Engineer: A methionine on one helix of this target meets three antibody side chains at once. The target is a DUF86 domain-containing protein from a Phycisphaerae bacterium: MVTPDDRMDVPIEQLLFLATECVRRAMTWAAMPAEKFARPEVQALAQAEDEFVHTYRTVLRLRAAEVVRVCERIGLRGCTAAMVRDNPFLVVMAIECQLERLHGGRE

The starting antibody Fv, numbered sequentially along each chain, is: VH: EVQLQQSGTVLARPGASVKMSCEASGYDITQSLMHWVKQRPGQGLEWIGAIWPRRGLTSYIQKFKGKAKLTAVTSTTSVYMELSSLTNEDSAVYYCTLQDLLTSDSYWGQGTLVTVSA VL: EIVLTQSPVTLSVTPGDSVSLSCRASRDISSLLHWFQQTSHESPRLLIKYASERLSGIPSRFSGSGSGTDFTLSINSVETEDFGMYFCQQGYGMPYTFGGGTKLEIK

Co-folded model of the target and the binder:
Amino acid sequence: MVTPDDRMDVPIEQLLFLATECVRRAMTWAAMPAEKFARPEVQALAQAEDEFVHTYRTVLRLRAAEVVRVCERIGLRGCTAAMVRDNPFLVVMAIECQLERLHGGRE
Amino acid sequence: EVQLQQSGTVLARPGASVKMSCEASGYDITQSLMHWVKQRPGQGLEWIGAIWPRRGLTSYIQKFKGKAKLTAVTSTTSVYMELSSLTNEDSAVYYCTLQDLLTSDSYWGQGTLVTVSA
Amino acid sequence: EIVLTQSPVTLSVTPGDSVSLSCRASRDISSLLHWFQQTSHESPRLLIKYASERLSGIPSRFSGSGSGTDFTLSINSVETEDFGMYFCQQGYGMPYTFGGGTKLEIK
């Protein structure tokens, strides 16, 4: 049996970084040409990625208060625990946007 | 209130390209995902793709990969969609939509009508 | 891509009737299902997000329920302004997808 504490007992900042990478990979899968995506080896990788997405979603929901404290610390206003529980990956994207703004963004 | 103003009606020939715009007011698009949706007359809604303006990352449904190109200009709070190699099947209303990254609230532009005819 | 199947395709009712519109997902999408309304000659608008969260300004006669693969939009005592198209959309993963729509029309 695997619990969120057993699997994702890491600093919240590290968890958010890992979740951000999942978001980036998910957008890559959505952009993949259909003929390549249909290949069995690609389907197996995509299925494994879905399991990680589910795990991160579950853990972020359980640690929602920590996510909110990160939002407060970086000046991302209006973030609530309910928002994190509803769609944690969307909040991860919002956090990434705020962090990029604080560091001046890219040209 | 968030408002999305889209560019005007386009009359185009087969094989041409069109670039349409969507300007947001009352909102910083860097805190959003911007989506584009197609609706042919009397038909349902068809998701085309999205752009994450902060990162410049795009995602498209397979049907529109290579067909649609999404860009964003955050300084003017505008996003653009270019459709290439137009055919009669591209005649439709195209909506831009804004999805807030925290609330997931959705805001829609008024649509841009594209008519492709010989 | 995640397929959303809406039923019925058309629903004919008299104002005052109560109705339920169905949306079924081809895979578990948690509660990441949104409902949009499109009345004639207008852009779609978001009614319900995350399966059950009604947006501000949406009349209380609209409610949503479900999680996983089966979702329902309920309209208690249909008003004349409610006639039009209703679409579900999944926000679980990219590419996002819409259902085919349900037309709510006057009997």

What surrounds that methionine?

Analyst: These structures and binding effects are all predictions, not measurements, and may be mistaken. Target Met93 meets heavy-chain Leu33, Trp52 and Leu101. It belongs to a hydrophobic patch with Leu90, Val91 and Ala94, flanked by the target's charged Arg24, Asp86 and Glu96.

Engineer: What does light-chain R27T+Y50F do?

Analyst: Predicted affinity decreases sharply. Light-chain Arg27 starts with a salt bridge to target Asp50, and Tyr50 lies against target Asp86 and Asn87. The variant has no reliable pose, so blaming the lost charge or hydroxyl is guesswork.

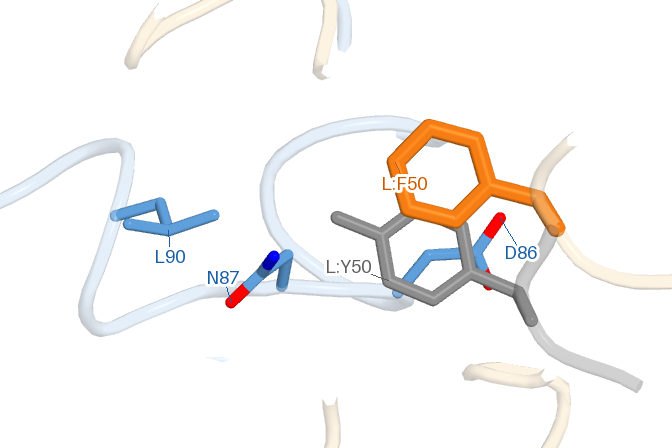
Light-chain Y50F is shown with the old side chain gray, the new one orange, and target Asp86, Asn87 and Leu90 blue. Only one of the repeated predictions is pictured each time, with dashes for its possible hydrogen bonds; the description keeps to bonds found in a majority of the models.

Engineer: And heavy-chain D100N with light-chain L32Y+G91S?

Analyst: It is a far poorer predicted binder. Originally, heavy-chain Asp100 grazes target Leu90, while light-chain Leu32 rests on target Asn87 and Gly91 brushes it. Larger side chains might crowd that spot, but the variant's placement is too uncertain to tell.

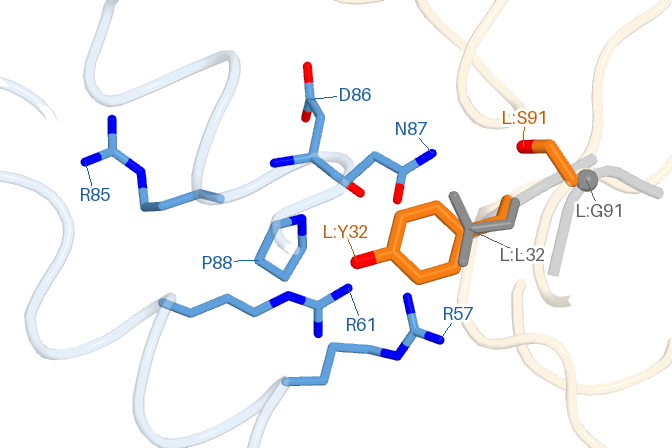
Light-chain L32Y+G91S is laid onto the baseline pose near target Arg57, Asp86 and Asn87.

Engineer: How about heavy-chain S104G with light-chain Y92W?

Analyst: It comes out ahead in the prediction and becomes the baseline. In CDR-L3, tryptophan keeps tyrosine's contact with target Arg57, hydrogen-bonds to it through the backbone, and also covers target His54. Heavy-chain position 104 still only skims target Leu90, which heavy-chain Gln99 now contacts. The broader ring plausibly contributes, though neither edit is isolated.

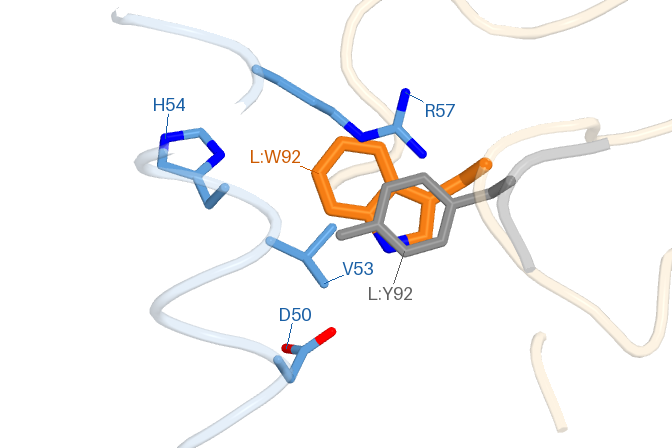
Light-chain Y92W appears with target Asp50, His54 and Arg57.

Engineer: What about heavy-chain Q99S?

Analyst: It is predicted to be severely damaging. This CDR-H3 glutamine leans on target Leu90. Serine may be too short to reach it or support the loop, but no dependable pose emerges.

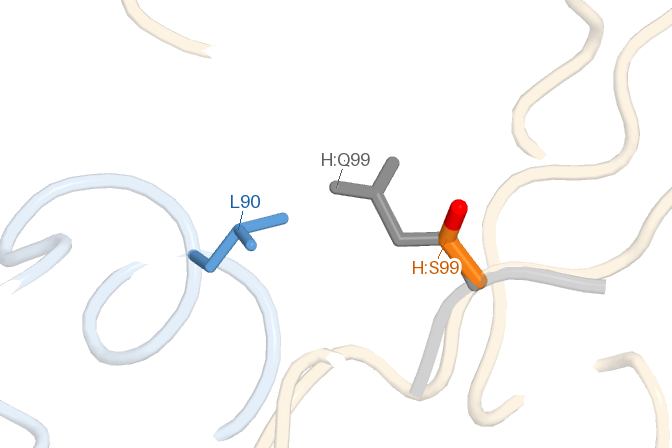
Heavy-chain Q99S is drawn beside target Leu90.

Engineer: And heavy-chain L33D with light-chain Y50T+E53L?

Analyst: Predicted affinity decreases. Light-chain Leu53 removes a negative charge near target Asp86, but Thr50 loses tyrosine's contact with target Asn87. Heavy-chain Asp33 still meets target Met93, probably a poor neighbour for a carboxylate. The pose moves, and heavy-chain Leu101 leaves target Met93 and Ala94.

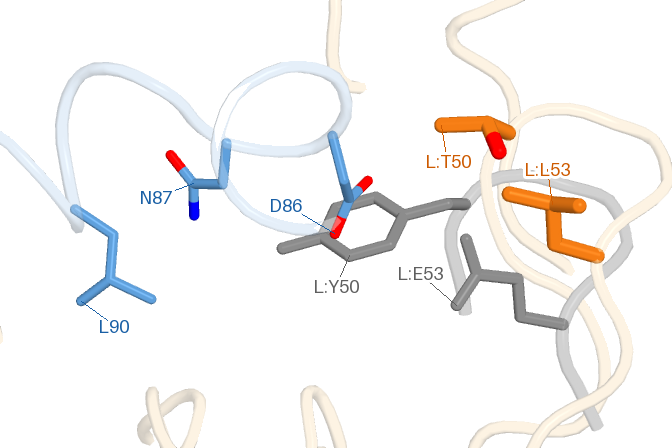
Light-chain Y50T+E53L is shown with target Asp86, Asn87 and Leu90.

Engineer: What happens with heavy-chain Q31M?

Analyst: Predicted affinity increases, and the edit joins the baseline. In the preceding baseline, this CDR-H1 glutamine only brushes the surface, whereas methionine settles against target Ala94, Cys97 and Arg101. A flexible nonpolar side chain likely suits the two small residues and arginine's hydrocarbon stem.

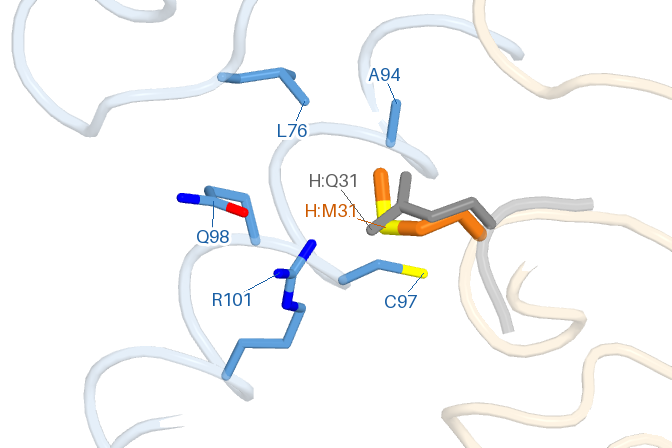
Heavy-chain Q31M appears with target Ala94, Cys97 and Arg101.

Engineer: And heavy-chain L57M?

Analyst: It is predicted to be tolerated, with no real gain, so leucine stays. Both side chains lie against target Arg24 and Met27, suggesting that either hydrophobic shape serves at this CDR-H2 position.

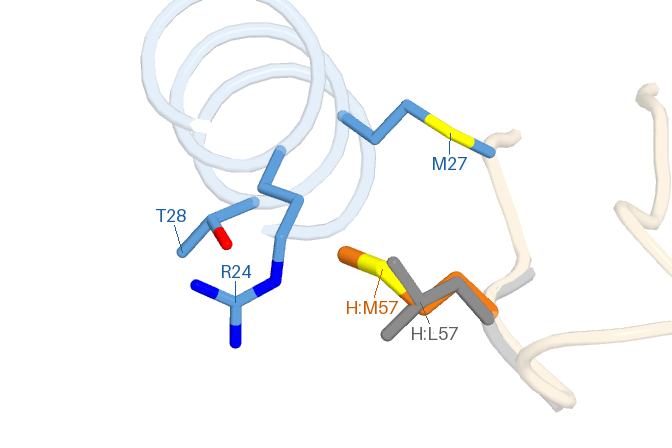
Heavy-chain L57M is drawn with target Arg24, Met27 and Thr28.

Engineer: How does heavy-chain T30Y+R55Q with light-chain M94V fare?

Analyst: It falls behind in the prediction. Heavy-chain Gln55 replaces a like-charge approach to target Arg24 with a hydrogen bond, but gives up the salt bridge to target Glu96. Light-chain position 94 trades target Met27 for Ala30, and heavy-chain position 30 still hardly reaches target Cys97. Either lost contact could be responsible.

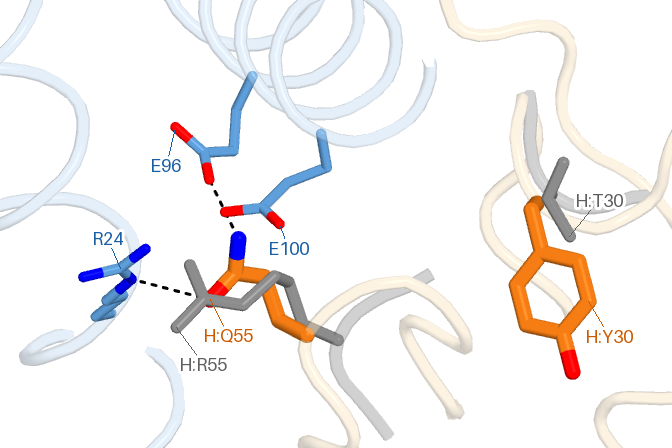
Heavy-chain T30Y+R55Q is shown with target Arg24, Glu96 and Glu100.

Engineer: What about heavy-chain M31E+T58I+L102W?

Analyst: That is expected to hurt badly. In the baseline, heavy-chain Leu102 nestles among target Leu76, Cys79, Val91 and Ala94, where tryptophan may not fit. Glutamate puts charge into heavy-chain Met31's largely nonpolar contact, while Thr58 only skims target Met27 and Ala31. Without a trustworthy pose, the cause stays open.

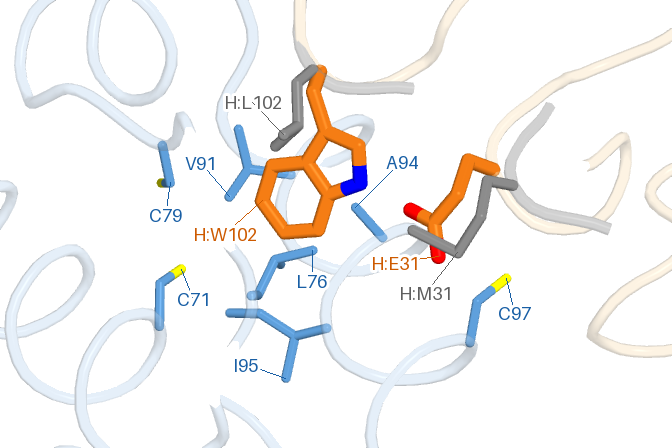
Heavy-chain M31E+L102W is overlaid on the baseline pose with target Leu76, Cys79, Val91 and Ala94.

Engineer: And heavy-chain W52M?

Analyst: Predicted affinity is about unchanged, and tryptophan stays. Its ring spans target Met27, Met93, Glu96 and Cys97, while methionine keeps only Met93. CDR-H2 neighbours may compensate: heavy-chain Arg54, Arg55 and Ser59 gain contacts with target Arg101, Glu100 and Met27, respectively.

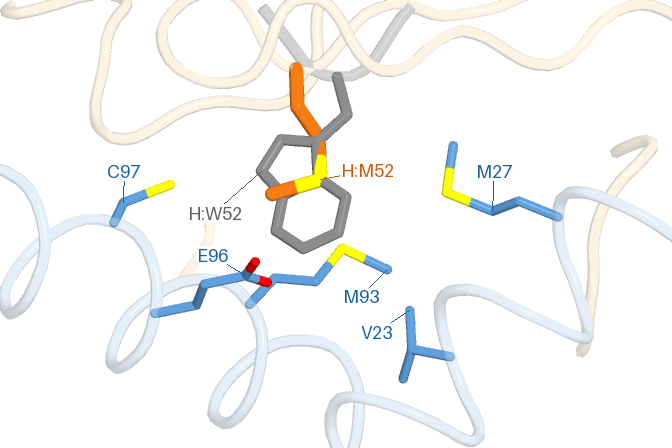
Heavy-chain W52M appears with target Met27, Met93, Glu96 and Cys97.

Engineer: What does light-chain L32A+E53T+W92Y do?

Analyst: It makes a poorer predicted binder. Light-chain Ala32 loses target Asn87, and both Tyr92 and Arg27 lose target His54. Those losses seem to outweigh removing the charge near target Asp86 and gaining a hydrogen bond from light-chain Gly91's backbone to target Asn87.

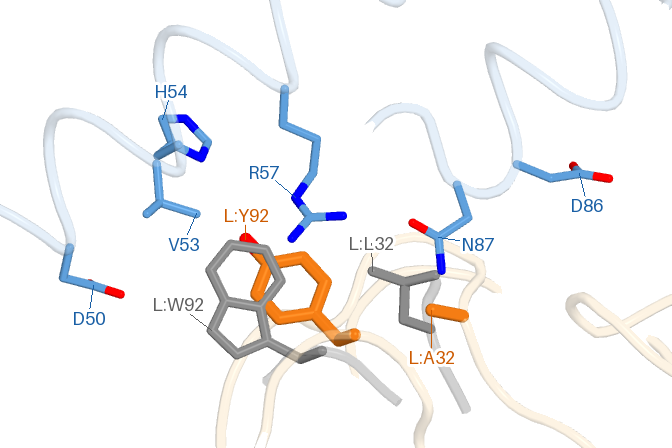
Light-chain L32A+W92Y is drawn with target His54, Arg57 and Asn87.

Engineer: And heavy-chain G104E with light-chain L32A+P95L?

Analyst: It comes out far behind in the prediction. Light-chain Leu95 gains closer contact with target Ala30, but Ala32 again loses target Asn87, and heavy-chain Glu104 only grazes target Asn87 and Leu90. The antibody shifts, separating heavy-chain Leu101 from target Leu90, and Leu102 from target Val91 and Ala94. Loosening that hydrophobic core probably matters most.

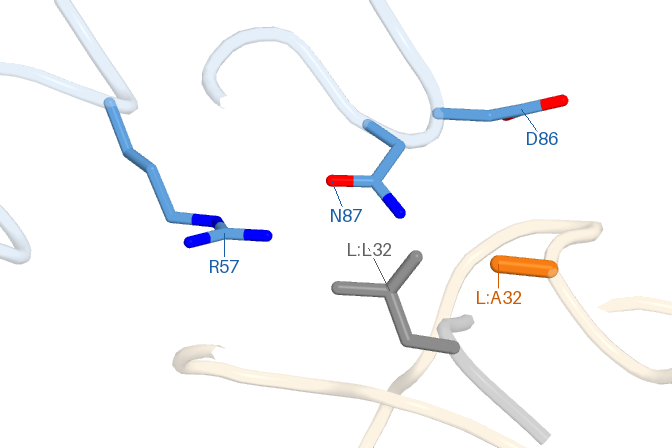
Light-chain L32A is shown with target Arg57, Asp86 and Asn87.

Engineer: How about heavy-chain L33F with light-chain L32S?

Analyst: Predicted affinity decreases steeply. The original leucines contact target Met93 and Asn87, respectively. Phenylalanine could be too bulky or serine too short, but there is no credible pose to distinguish these explanations.

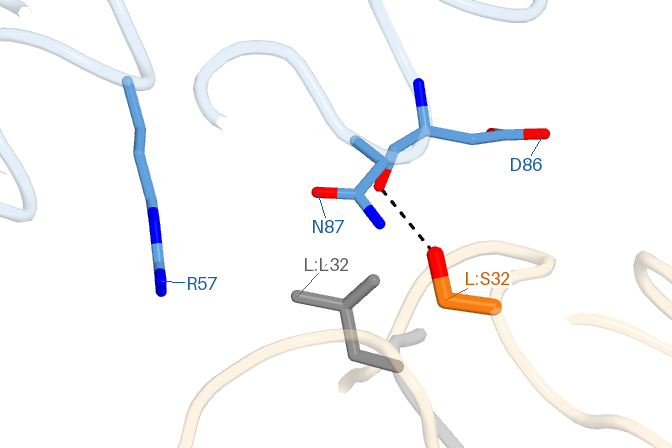
Light-chain L32S appears with target Arg57, Asp86 and Asn87.

Engineer: And light-chain L32Q?

Analyst: It draws level in the prediction, leaving the baseline alone. Glutamine exchanges leucine's packing for hydrogen bonds to target Asn87 and the backbone of Asp86. Polarity therefore seems acceptable at this CDR-L1 position, given enough reach.

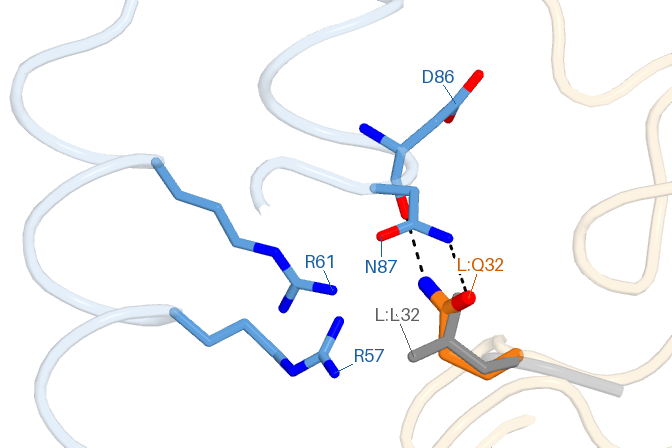
Light-chain L32Q is drawn with target Arg57, Asp86 and Asn87.

Engineer: What about heavy-chain D100G with light-chain R27Y+E53S?

Analyst: Predicted affinity holds roughly steady, and none is kept. Light-chain Tyr27 gives up the salt bridge but hydrogen-bonds to target Asp50 and His54, also resting against the latter. Light-chain Ser53 removes the charge near target Asp86, and heavy-chain position 100 still scarcely meets target Leu90. Gains and losses may cancel.

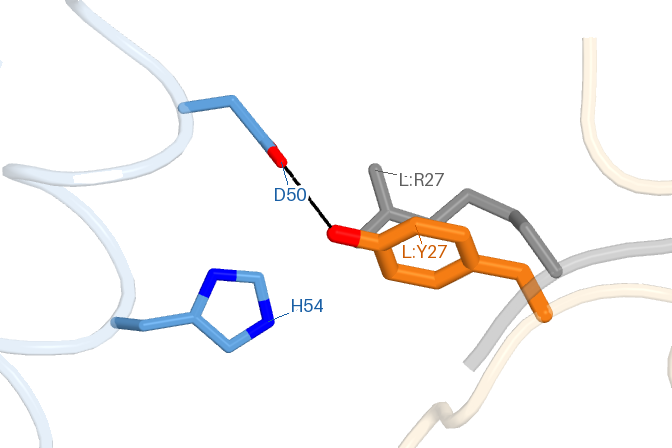
Light-chain R27Y is shown with target Asp50 and His54.

Engineer: And heavy-chain T30L+R55K with light-chain P95A?

Analyst: It is a better predicted binder and becomes the baseline. Heavy-chain Lys55 remains near target Arg24, but forms salt bridges with both Glu96 and Glu100, where arginine bridges only to Glu96. Heavy-chain Leu30 still just brushes target Cys97, and light-chain Ala95 loses proline's faint touch on target Ala30.

Heavy-chain Ser59 and Tyr60 now engage that alanine, and light-chain Met94 gains target Ala26, although light-chain Arg27 loses its hydrogen bond to target His54. The extra salt bridge is a plausible contributor, but the three edits share the credit.

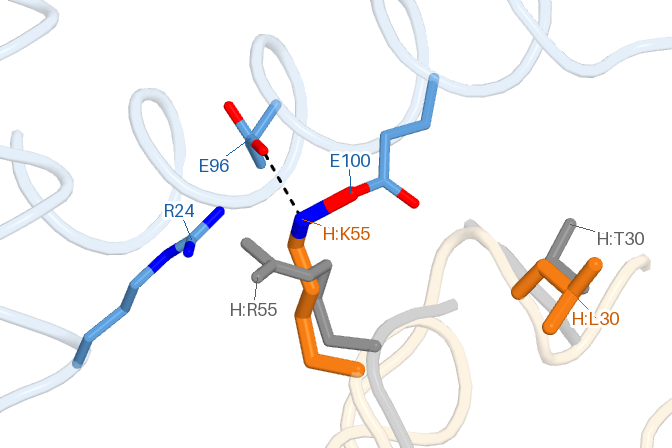
Heavy-chain T30L+R55K appears with target Arg24, Glu96 and Glu100.

Engineer: Which design leads overall?

Analyst: The one carrying heavy-chain T30L+Q31M+R55K+S104G and light-chain Y92W+P95A. It is a far better predicted binder than the start, with a confidently modelled interface.

Its sequence is: VH: EVQLQQSGTVLARPGASVKMSCEASGYDILMSLMHWVKQRPGQGLEWIGAIWPRKGLTSYIQKFKGKAKLTAVTSTTSVYMELSSLTNEDSAVYYCTLQDLLTGDSYWGQGTLVTVSA VL: EIVLTQSPVTLSVTPGDSVSLSCRASRDISSLLHWFQQTSHESPRLLIKYASERLSGIPSRFSGSGSGTDFTLSINSVETEDFGMYFCQQGWGMAYTFGGGTKLEIK

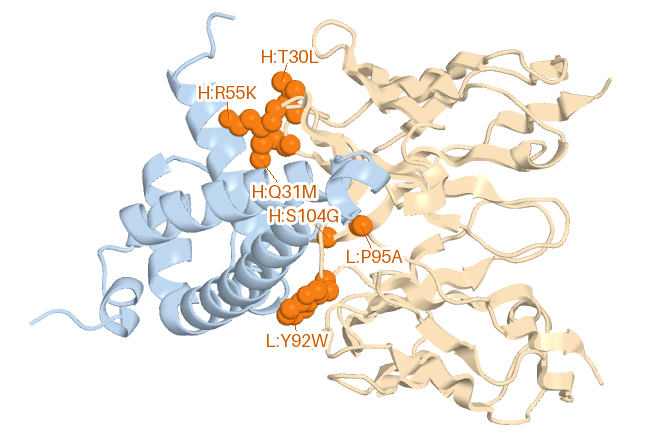
The whole final complex shows the target in pale blue, the antibody in pale orange, and side chains that differ from the start as orange spheres.

Engineer: So what does this target want from a binder?

Analyst: The predictions favor a hydrophobic centre: heavy-chain Leu33, Leu101 and Leu102 over target Leu90, Val91, Met93 and Ala94, supported by heavy-chain Gln99 and extended by Met31. Methionine can also replace heavy-chain Trp52 or Leu57.

Around it, they favor a positive side chain at heavy-chain 55 facing target Glu96 and Glu100, and tryptophan at light-chain 92 against target His54 and Arg57, though both preferences rest on combined edits. Light-chain 32 accepts leucine or glutamine beside target Asn87, and light-chain 27 appears to suit arginine or tyrosine reaching target Asp50.

They argue against shortening heavy-chain Gln99 to serine. More tentatively, they disfavor acidic or bulkier residues in the hydrophobic centre, very small ones at light-chain 32, and replacing light-chain Tyr50.